Mutating a minibinder against YtxJ

The target was the bacillithiol system redox-active protein YtxJ from Cytophagales, possibly a single domain of it: MFKNLFGSGSEKKSTKSIPWETLQTAAQFGELISSSQKQPVLIFKHSTRCAVSVSVLARLEQSWEAEEMKGIKPYFLDLIRFREVSDLVAEKLKILHESPQVILVLNGEAFYEDSHYGILYEEIKAALANA

The starting design was a 68-residue minibinder: QIPLEGYEFLFDPEENDAFTEEELRMMFFYAQTEEGFKDMVAVFKEARGNRELRILKLKKLLEKIKAQ

Structure prediction before any mutation:
Amino acid sequence: MFKNLFGSGSEKKSTKSIPWETLQTAAQFGELISSSQKQPVLIFKHSTRCAVSVSVLARLEQSWEAEEMKGIKPYFLDLIRFREVSDLVAEKLKILHESPQVILVLNGEAFYEDSHYGILYEEIKAALANA
Amino acid sequence: QIPLEGYEFLFDPEENDAFTEEELRMMFFYAQTEEGFKDMVAVFKEARGNRELRILKLKKLLEKIKAQ
């Protein structure tokens, strides 16, 4: 059922897949923070048990323009499997947990956050332009 | 993958508890329409960071959905 929500139309094969780095360990979060000193980082917190998360992720991937986003590092966090890392992200970045959630990080600090249906590609792009 | 038929988690558990399974399903499928998506975006933008307000607005939106 959920996979059908992502690509049920099958009208066109899109190459707009997001080049996700994985965020599954505290060490990887440390690497993320270090990387954020050099370029903006995007964290997408995904719940595999949440229909909204599946739908929002699908819309984000469909909207993604690789050329526009080549200056950022996108990280994918499966918050069902890696709850401890999800908690660490919320604690260290001082962002209350939501599911799904997007967080933009620069110089080790969150500068943009949104959740659920508020996660929109154009708003992420605008936030990156204003950083 | 969690089949939609067996689970009604649209939001965090506390928000899900405010609605019946059928109401969550109605909202989810409404959000798949162009009008429904715009309505859901408005709810979440207007109630950003405020779960009580979000639930209130979702209840109001649900009345609109049921009237259709």

The site had two main parts. In one, the target's Thr48–Cys50 loop led into a helix bearing Ala51, Val52, Val54, Ser55 and Arg59. In the other, a strand carrying the acidic Glu113 and Asp114 ran into a loop with His116, Tyr117, Gly118 and Leu120, near Glu123. The binder initially met the first part mainly with its N-terminal loop and helix 2, and the second mainly with helix 3 and the loop after it.

All structures and binding outcomes here were predicted by computer, and none was measured experimentally. Each round mutated the working design, the best binder up to that point.

1. Carrying Asp12→Asn and Phe44→Leu, the binder was predicted to be weaker than the starting design. The binder's loop residue Asp12 had sat near the target's like-charged Glu98, and neutral Asn hydrogen-bonded to it instead. On helix 3, Leu44 still packed against the target's His116 and Tyr117, but the binder's Arg48 lost its hydrogen bond to the target's Glu113 backbone. Losing the aromatic ring may have outweighed the relief of repulsion.

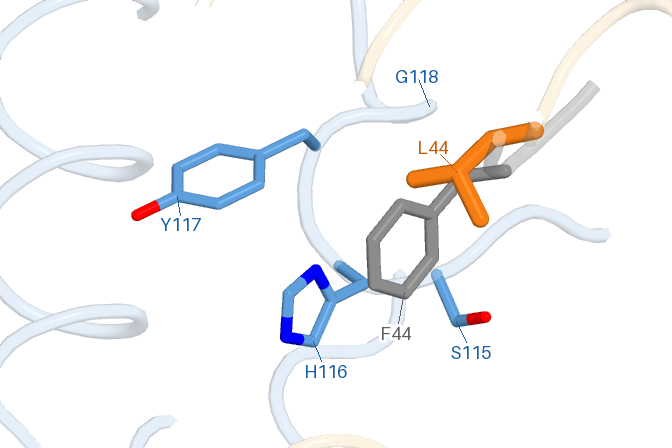
Phe44→Leu beside the target's His116 and Tyr117, with the old side chain gray, the new one orange and target residues blue. Each close-up shows one of several predicted models, with close polar atoms joined by dashes; the discussion ignores those that don't recur across predictions.

2. The modelled interaction of the Ile2→Trp, Phe44→Leu variant lost a great deal of strength against the working design. No reliable placement on the target emerged, leaving no new contacts to read. The binder's Ile2 had made no lasting contact, so suspicion fell again on Leu44, although the bulky Trp could also have interfered.

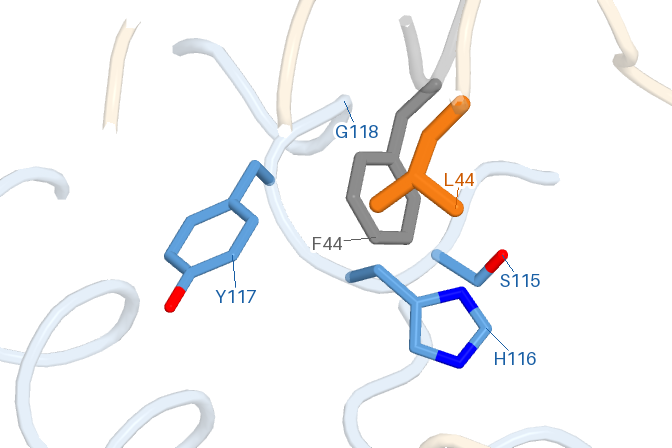
Phe44→Leu with the target's Ser115 to Gly118.

3. When Glu5→Asp and Arg51→Pro were introduced, predicted binding improved, and both were carried forward. Neither binder position, in the N-terminal loop and helix 4 respectively, held a steady contact before or after. The binder's Phe28 gained packing on the target's Ser55, while its Leu10 stopped packing on the target's Val52. These contacts did not explain the gain, though Pro may have stiffened the start of its helix.

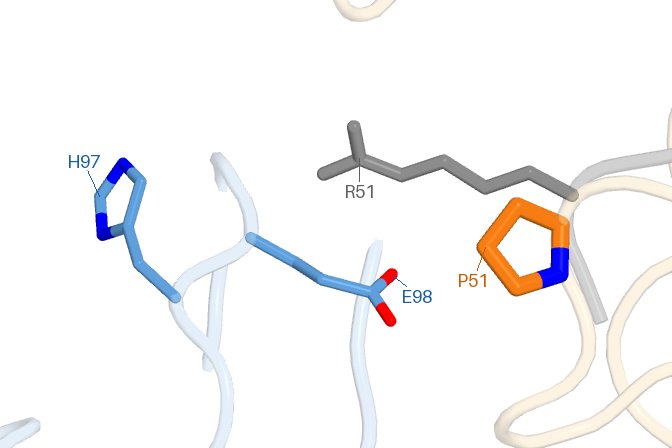
Arg51→Pro with the target's His97 and Glu98.

4. With Phe37→Lys and Arg48→Lys, the binder was probably far weaker than the working design. Phe37, on helix 3, had lain against the target's Arg59, Tyr117 and Leu120, and Lys made no stable contact there. Lys48 preserved the salt bridge and backbone hydrogen bond to the target's Glu113. The likelier culprit was therefore Lys37, a positive charge poorly suited to a hydrophobic patch bordered by arginine.

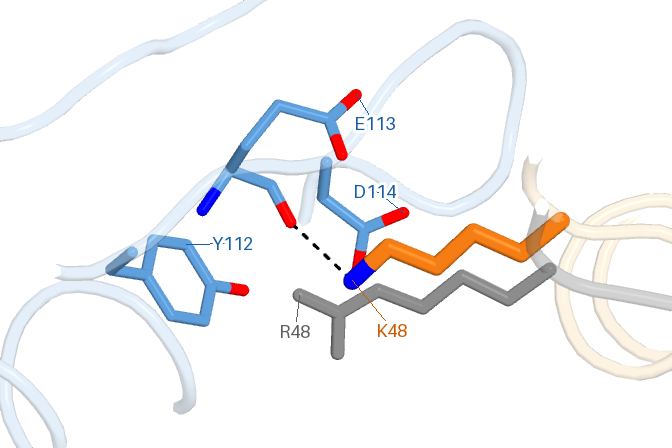
Arg48→Lys with the target's Tyr112, Glu113 and Asp114.

5. The Phe9→Ser, Asp12→Gly variant gained predicted strength, and both loop mutations entered the working design. Ser9 kept the backbone hydrogen bonds to the target's Arg49 and Ala51, which evidently needed no ring. Gly12 gave up a hydrogen bond to the target's His116 but also removed the negative charge near its Glu98. Either a smaller residue at position 9 or reduced repulsion could have helped.

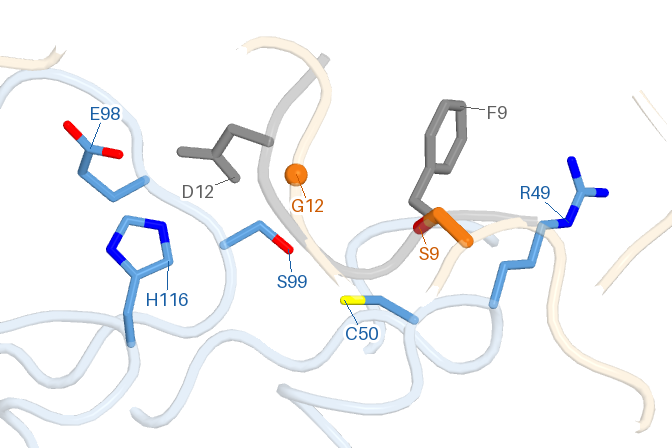
Phe9→Ser and Asp12→Gly with the target's Arg49, Cys50, Glu98 and His116.

6. Introducing Ile2→Pro and Arg25→Glu left predicted binding about the same, and neither was kept. Near the binder's N-terminus, Pro2 only grazed the target's Val54, where Ile had made no steady contact. Position 25, on helix 2, stayed out of the interface with either charge, which plausibly explained why the reversal mattered so little.

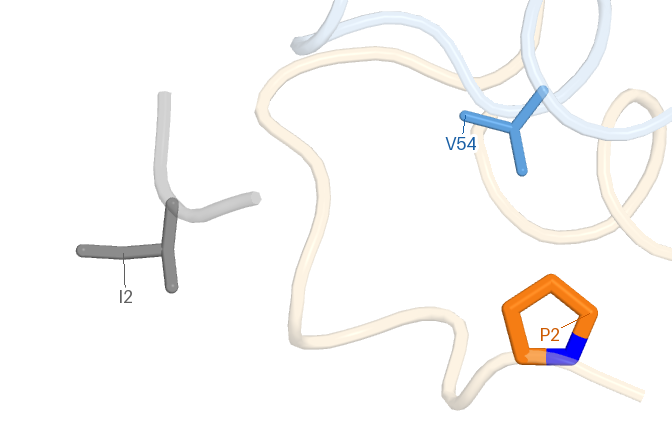
Ile2→Pro near the target's Val54, with the old binder laid onto the new pose.

7. Carrying Tyr7→Phe and Glu8→Ala, the binder probably bound no differently, so the working design stood. The loop's Tyr7 had covered the target's Arg49, Cys50, Ala51 and Val54, whereas Phe packed only on Ala51. Glu8 had held the target's Arg49 through a salt bridge, packing and a backbone hydrogen bond, while Ala merely brushed it. The contacts offered no explanation for why these losses cost so little.

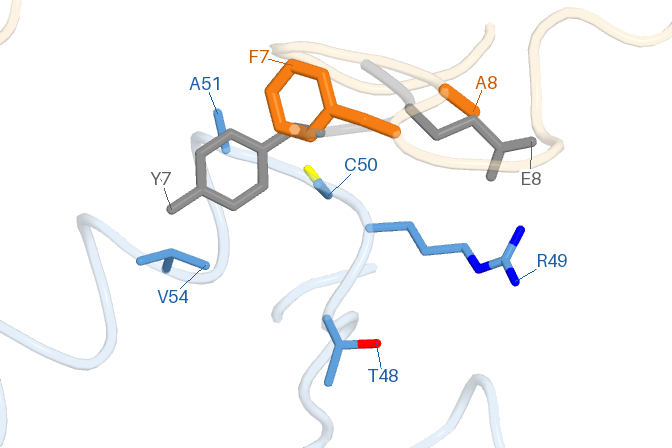
Tyr7→Phe and Glu8→Ala with the target's Thr48 to Ala51 and Val54.

8. The computed interaction of the Leu10→Ala, Phe28→Asn, Phe37→Gln variant was far weaker, with no dependable pose. The binder's Leu10 had hydrogen-bonded backbone to backbone with the target's Val52. Phe28 had rested on the target's Ala51, Val52 and Ser55, and Phe37 on its Arg59, Tyr117 and Leu120. Small or polar replacements presumably stripped hydrophobic surface from both parts of the interface at once.

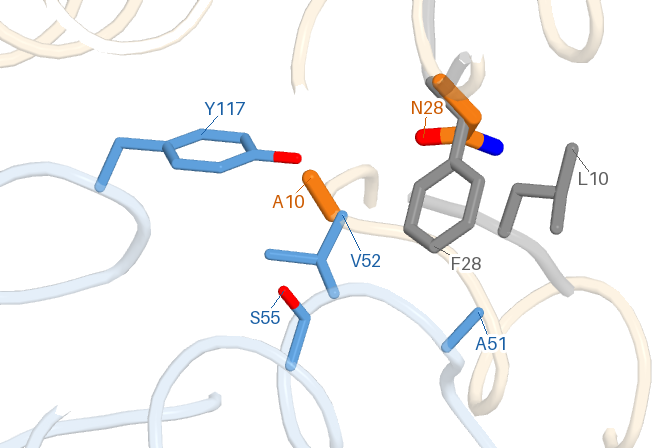
Leu10→Ala and Phe28→Asn near the target's Ala51, Val52, Ser55 and Tyr117, with the variant laid onto the earlier pose.

9. When Leu10→His and Phe44→Leu were introduced, predicted binding weakened sharply, and the binder could not be placed with confidence. A polar ring may have been a poor neighbor for the target's Val52. However, Leu44, opposite the target's His116 and Tyr117, had already appeared in weaker variants, so His10 could not be blamed alone.

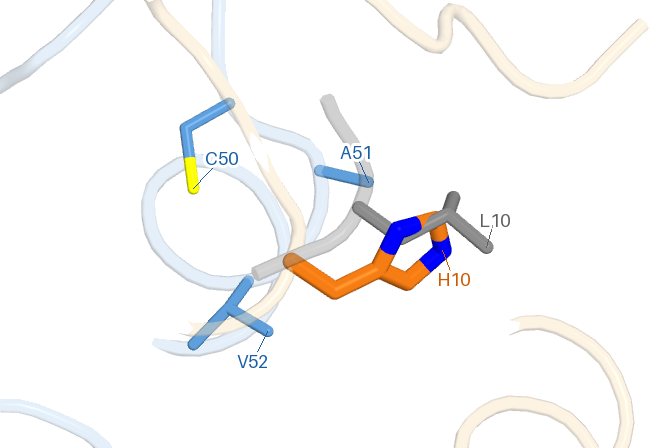
Leu10→His near the target's Cys50, Ala51 and Val52, with the variant laid onto the earlier pose.

10. With Ile2→Pro, Ala31→Gly and Arg48→Lys, the binder was predicted to be stronger, and all three were carried forward. Pro2 made no persistent contact. On helix 2, Gly31 largely gave up Ala's packing on the target's Tyr117, and the binder's Phe11 now reached that ring, perhaps using the freed space. Lys48 retained Arg's salt bridges to the target's Glu113 and Asp114 and its hydrogen bond to the Glu113 backbone. No single mutation could be credited, but Lys48's presence here further implicated Lys37 in round 4.

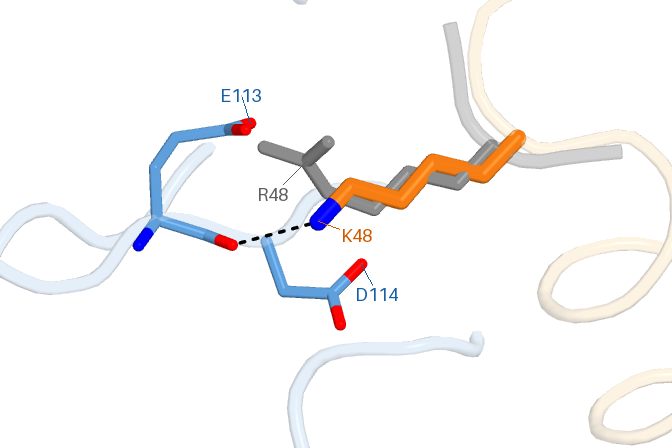
Arg48→Lys with the target's Glu113 and Asp114.

11. The Glu8→Asp, Gln32→His variant lost much of the working design's predicted strength. The shorter Asp8 scarcely reached the target's Arg49, and the binder's Tyr7 came off the target's Cys50. On helix 2, His32 added a hydrogen bond to the target's Ser55 where Gln had made no steady contact. Since Ala8 had been tolerated in round 7, the missing salt bridge seemed an incomplete explanation.

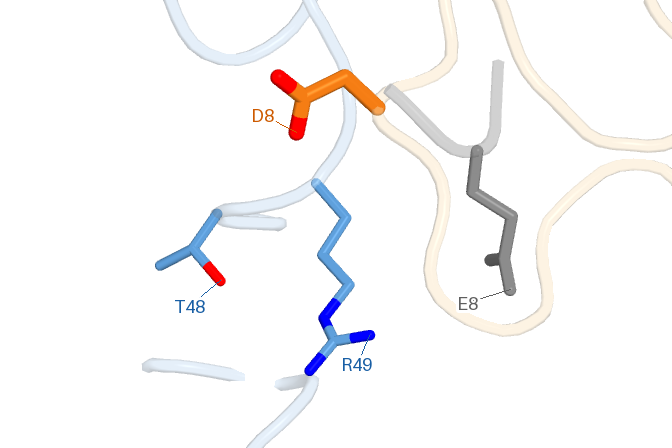
Glu8→Asp with the target's Thr48 and Arg49.

12. Introducing Ser9→Met and Val41→Ile weakened predicted binding. Met9 made the same backbone hydrogen bonds to the target's Arg49 and Ala51, and its longer side chain added no contact. On helix 3, Val41 had packed on the target's Tyr117 and Leu120, while Ile met only Leu120. The extra carbon may have disturbed a close fit.

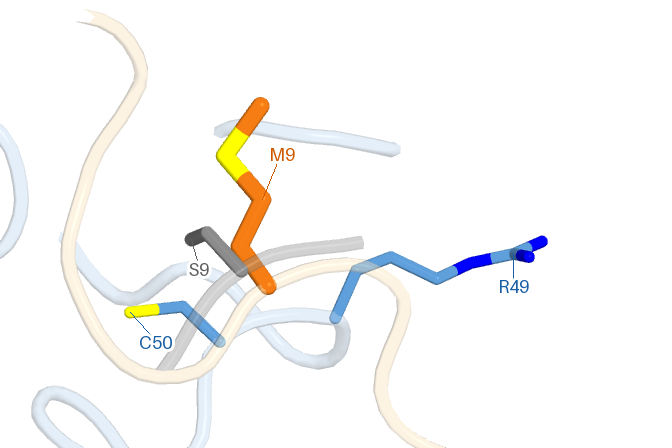
Ser9→Met with the target's Arg49 and Cys50.

13. Carrying Phe28→His and Glu34→Arg, the binder was probably much weaker. Phe28 had packed on the target's Ala51 and Val52, but His made only glancing contact with Ala51. Position 34, on helix 3, had no steady contact in either form. This suggested that the small nonpolar target residues needed a hydrophobic partner, although an indirect effect of the charge reversal remained possible.

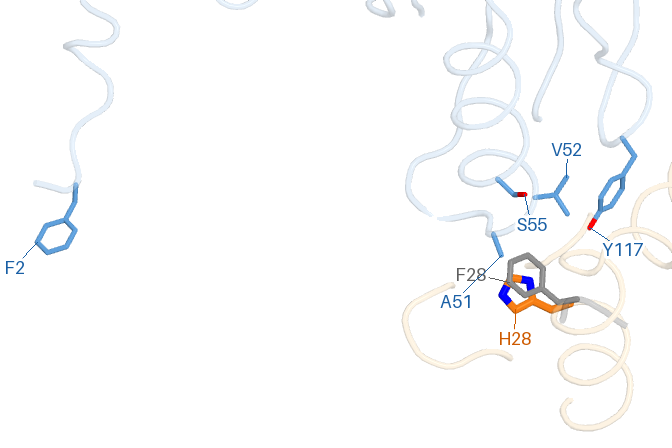
Phe28→His with the target's Ala51, Val52 and Ser55.

14. The modelled interaction of the Glu8→Ala, Val41→Ile variant lost strength heavily. Ala8 let go of the target's Arg49, the pose shifted, and the binder's Tyr7 left the target's Arg49, Cys50 and Ala51. Ile41 touched both the target's Tyr117 and Leu120 this time. Perhaps a loosened loop, tolerable in round 7, became costly alongside a bulkier residue on helix 3.

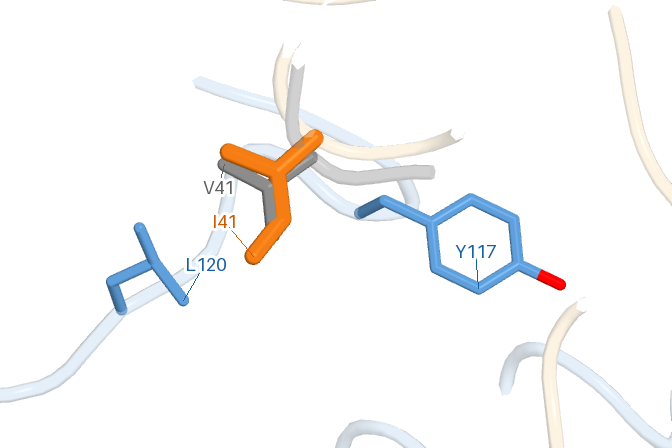
Val41→Ile with the target's Tyr117 and Leu120.

15. When Ser9→Leu, Phe44→Tyr and Lys48→Leu were introduced, binding was expected to weaken. Leu9 kept its backbone hydrogen bonds, and Tyr44 still packed on the target's His116 and Tyr117. The clearest loss was at position 48, where uncharged Leu abandoned the target's Glu113 and Asp114, a likely cause of the decline. The binder's Leu10 also stopped packing on the target's Ala51.

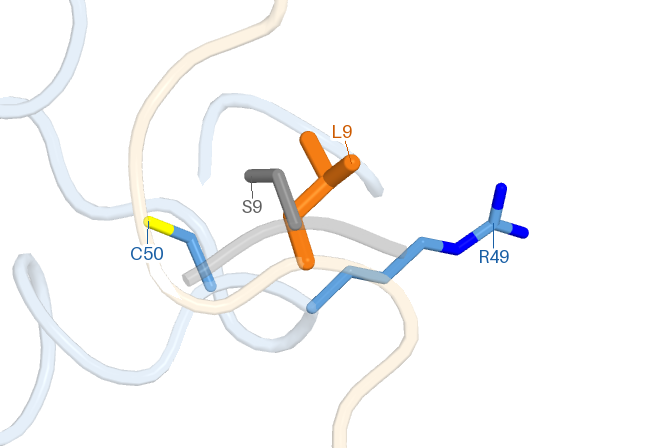
Ser9→Leu with the target's Arg49 and Cys50.

16. With Ser9→Asp, Phe28→Ile and Phe44→Met, the binder was predicted to be far weaker. In a shifted pose, Asp9 traded its backbone hydrogen bonds for a salt bridge to the target's Arg83, and the binder's Tyr7 left the target's Arg49, Cys50 and Ala51. Ile28 held the target's Val52 but not Ala51, while Met44 added the target's Gly118 to Phe's contacts. The new contacts apparently could not compensate for a displaced loop.

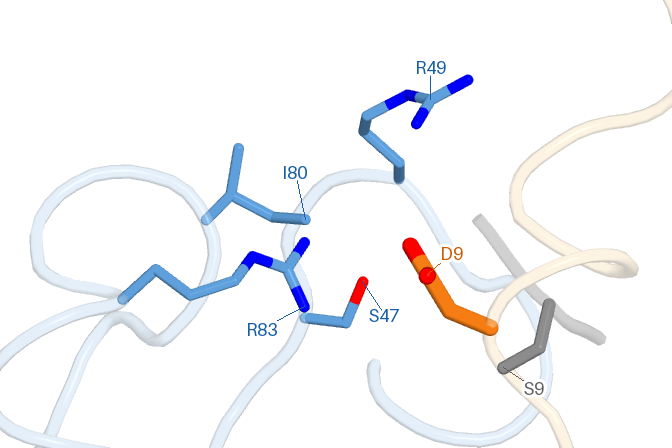
Ser9→Asp near the target's Arg49 and Arg83, with the old binder laid onto the new pose.

17. The Leu10→Glu, Phe11→His variant was much weaker in its computed interaction. Glu10 packed on the target's Cys50 and Val52 but lost the backbone hydrogen bond to Val52. Phe11 had spanned the target's Val52 and Tyr117, whereas His11 just grazed its His116. The pose moved, again dislodging the binder's Tyr7. Polar residues seemed unable to anchor the loop on this nonpolar surface.

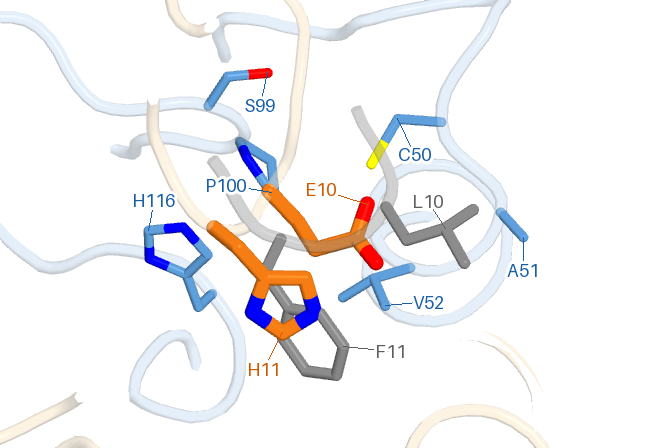
Leu10→Glu and Phe11→His near the target's Cys50, Val52 and His116, with the old binder laid onto the new pose.

18. Introducing Tyr7→Phe and Phe37→Ile reduced predicted binding. Phe7 packed only on the target's Arg49. Ile37 kept the target's Arg59 but lost its Tyr117 and Leu120, and the binder's Phe11 also left Tyr117. Since Phe7 had been tolerated in round 7, Ile37 was the likelier cause, hydrophobic but perhaps too short to span the patch.

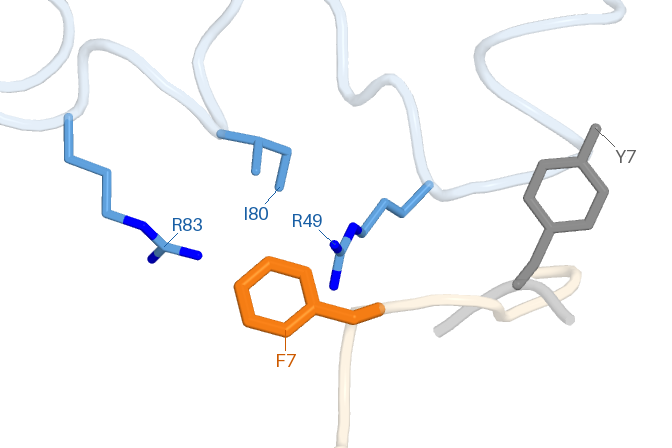
Tyr7→Phe near the target's Arg49, Ile80 and Arg83, with the old binder laid onto the new pose.

19. Carrying Gly31→Thr, Val41→Leu and Phe44→Tyr, the binder was probably far weaker. Thr31 packed on the target's Tyr117, which Gly had hardly touched, while Leu41 lost Tyr117 and kept the target's Leu120. Tyr44 retained Phe's partners. All three mutations added bulk around the same target ring, so crowding was a plausible cause, although the contacts changed little.

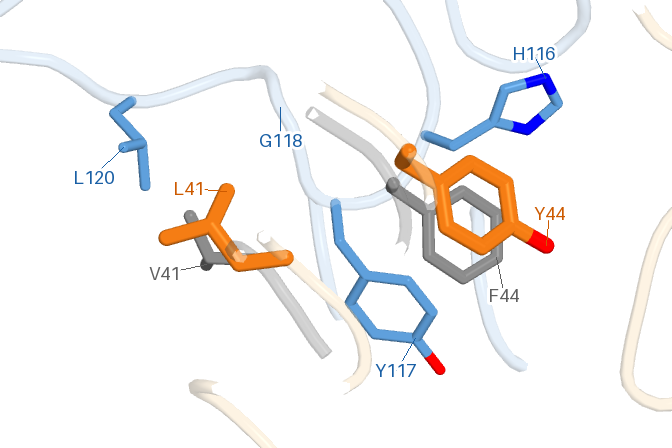
Phe44→Tyr and Val41→Leu with the target's His116, Tyr117, Gly118 and Leu120.

The best design overall came from round 10: QPPLDGYESLFGPEENDAFTEEELRMMFFYGQTEEGFKDMVAVFKEAKGNPELRILKLKKLLEKIKAQ

It carried Ile2→Pro, Glu5→Asp, Phe9→Ser, Asp12→Gly, Ala31→Gly, Arg48→Lys and Arg51→Pro. It was predicted to bind far better than the starting design, through a confidently modelled interface.

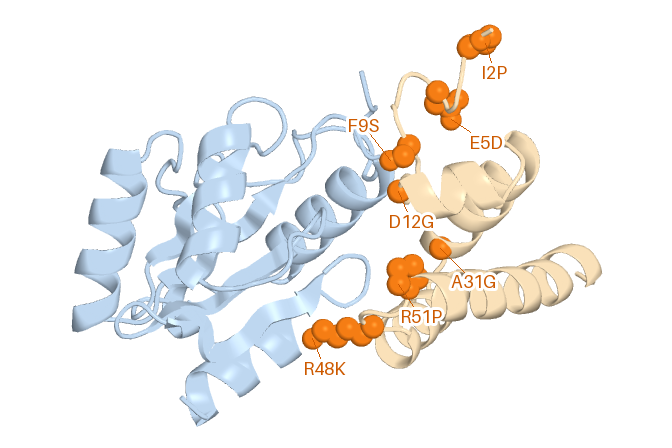
The final complex, with the target pale blue, the binder pale orange and side chains that differ from the start as orange spheres.

The predictions favored a snug hydrophobic surround for the target's Tyr117 and Leu120, built from the binder's Phe11, Phe37, Met40, Val41 and Phe44, with little bulk at position 31. The binder's Phe28, Leu10 and Phe11 covered the target's Ala51 and Val52. Every variant replacing Phe28, Phe37, Val41 or Phe44 fared worse, even with conservative substitutions, though always alongside other mutations.

They also favored keeping binder residues 8 to 10 paired by their backbone with the target's Arg49, Ala51 and Val52, with a small, uncharged residue at position 9. The binder's Tyr7 and Glu8 added side-chain contacts there, although their joint replacement was tolerated once. Facing the target's acidic Glu113, Asp114 and Glu123, the preferred design had positive charges at binder positions 45 and 48. The things to avoid, by these predictions, were polar or charged residues on the hydrophobic patches, extra bulk around the target's Tyr117, an uncharged residue at binder position 48, and new contacts gained at the cost of displacing the N-terminal loop.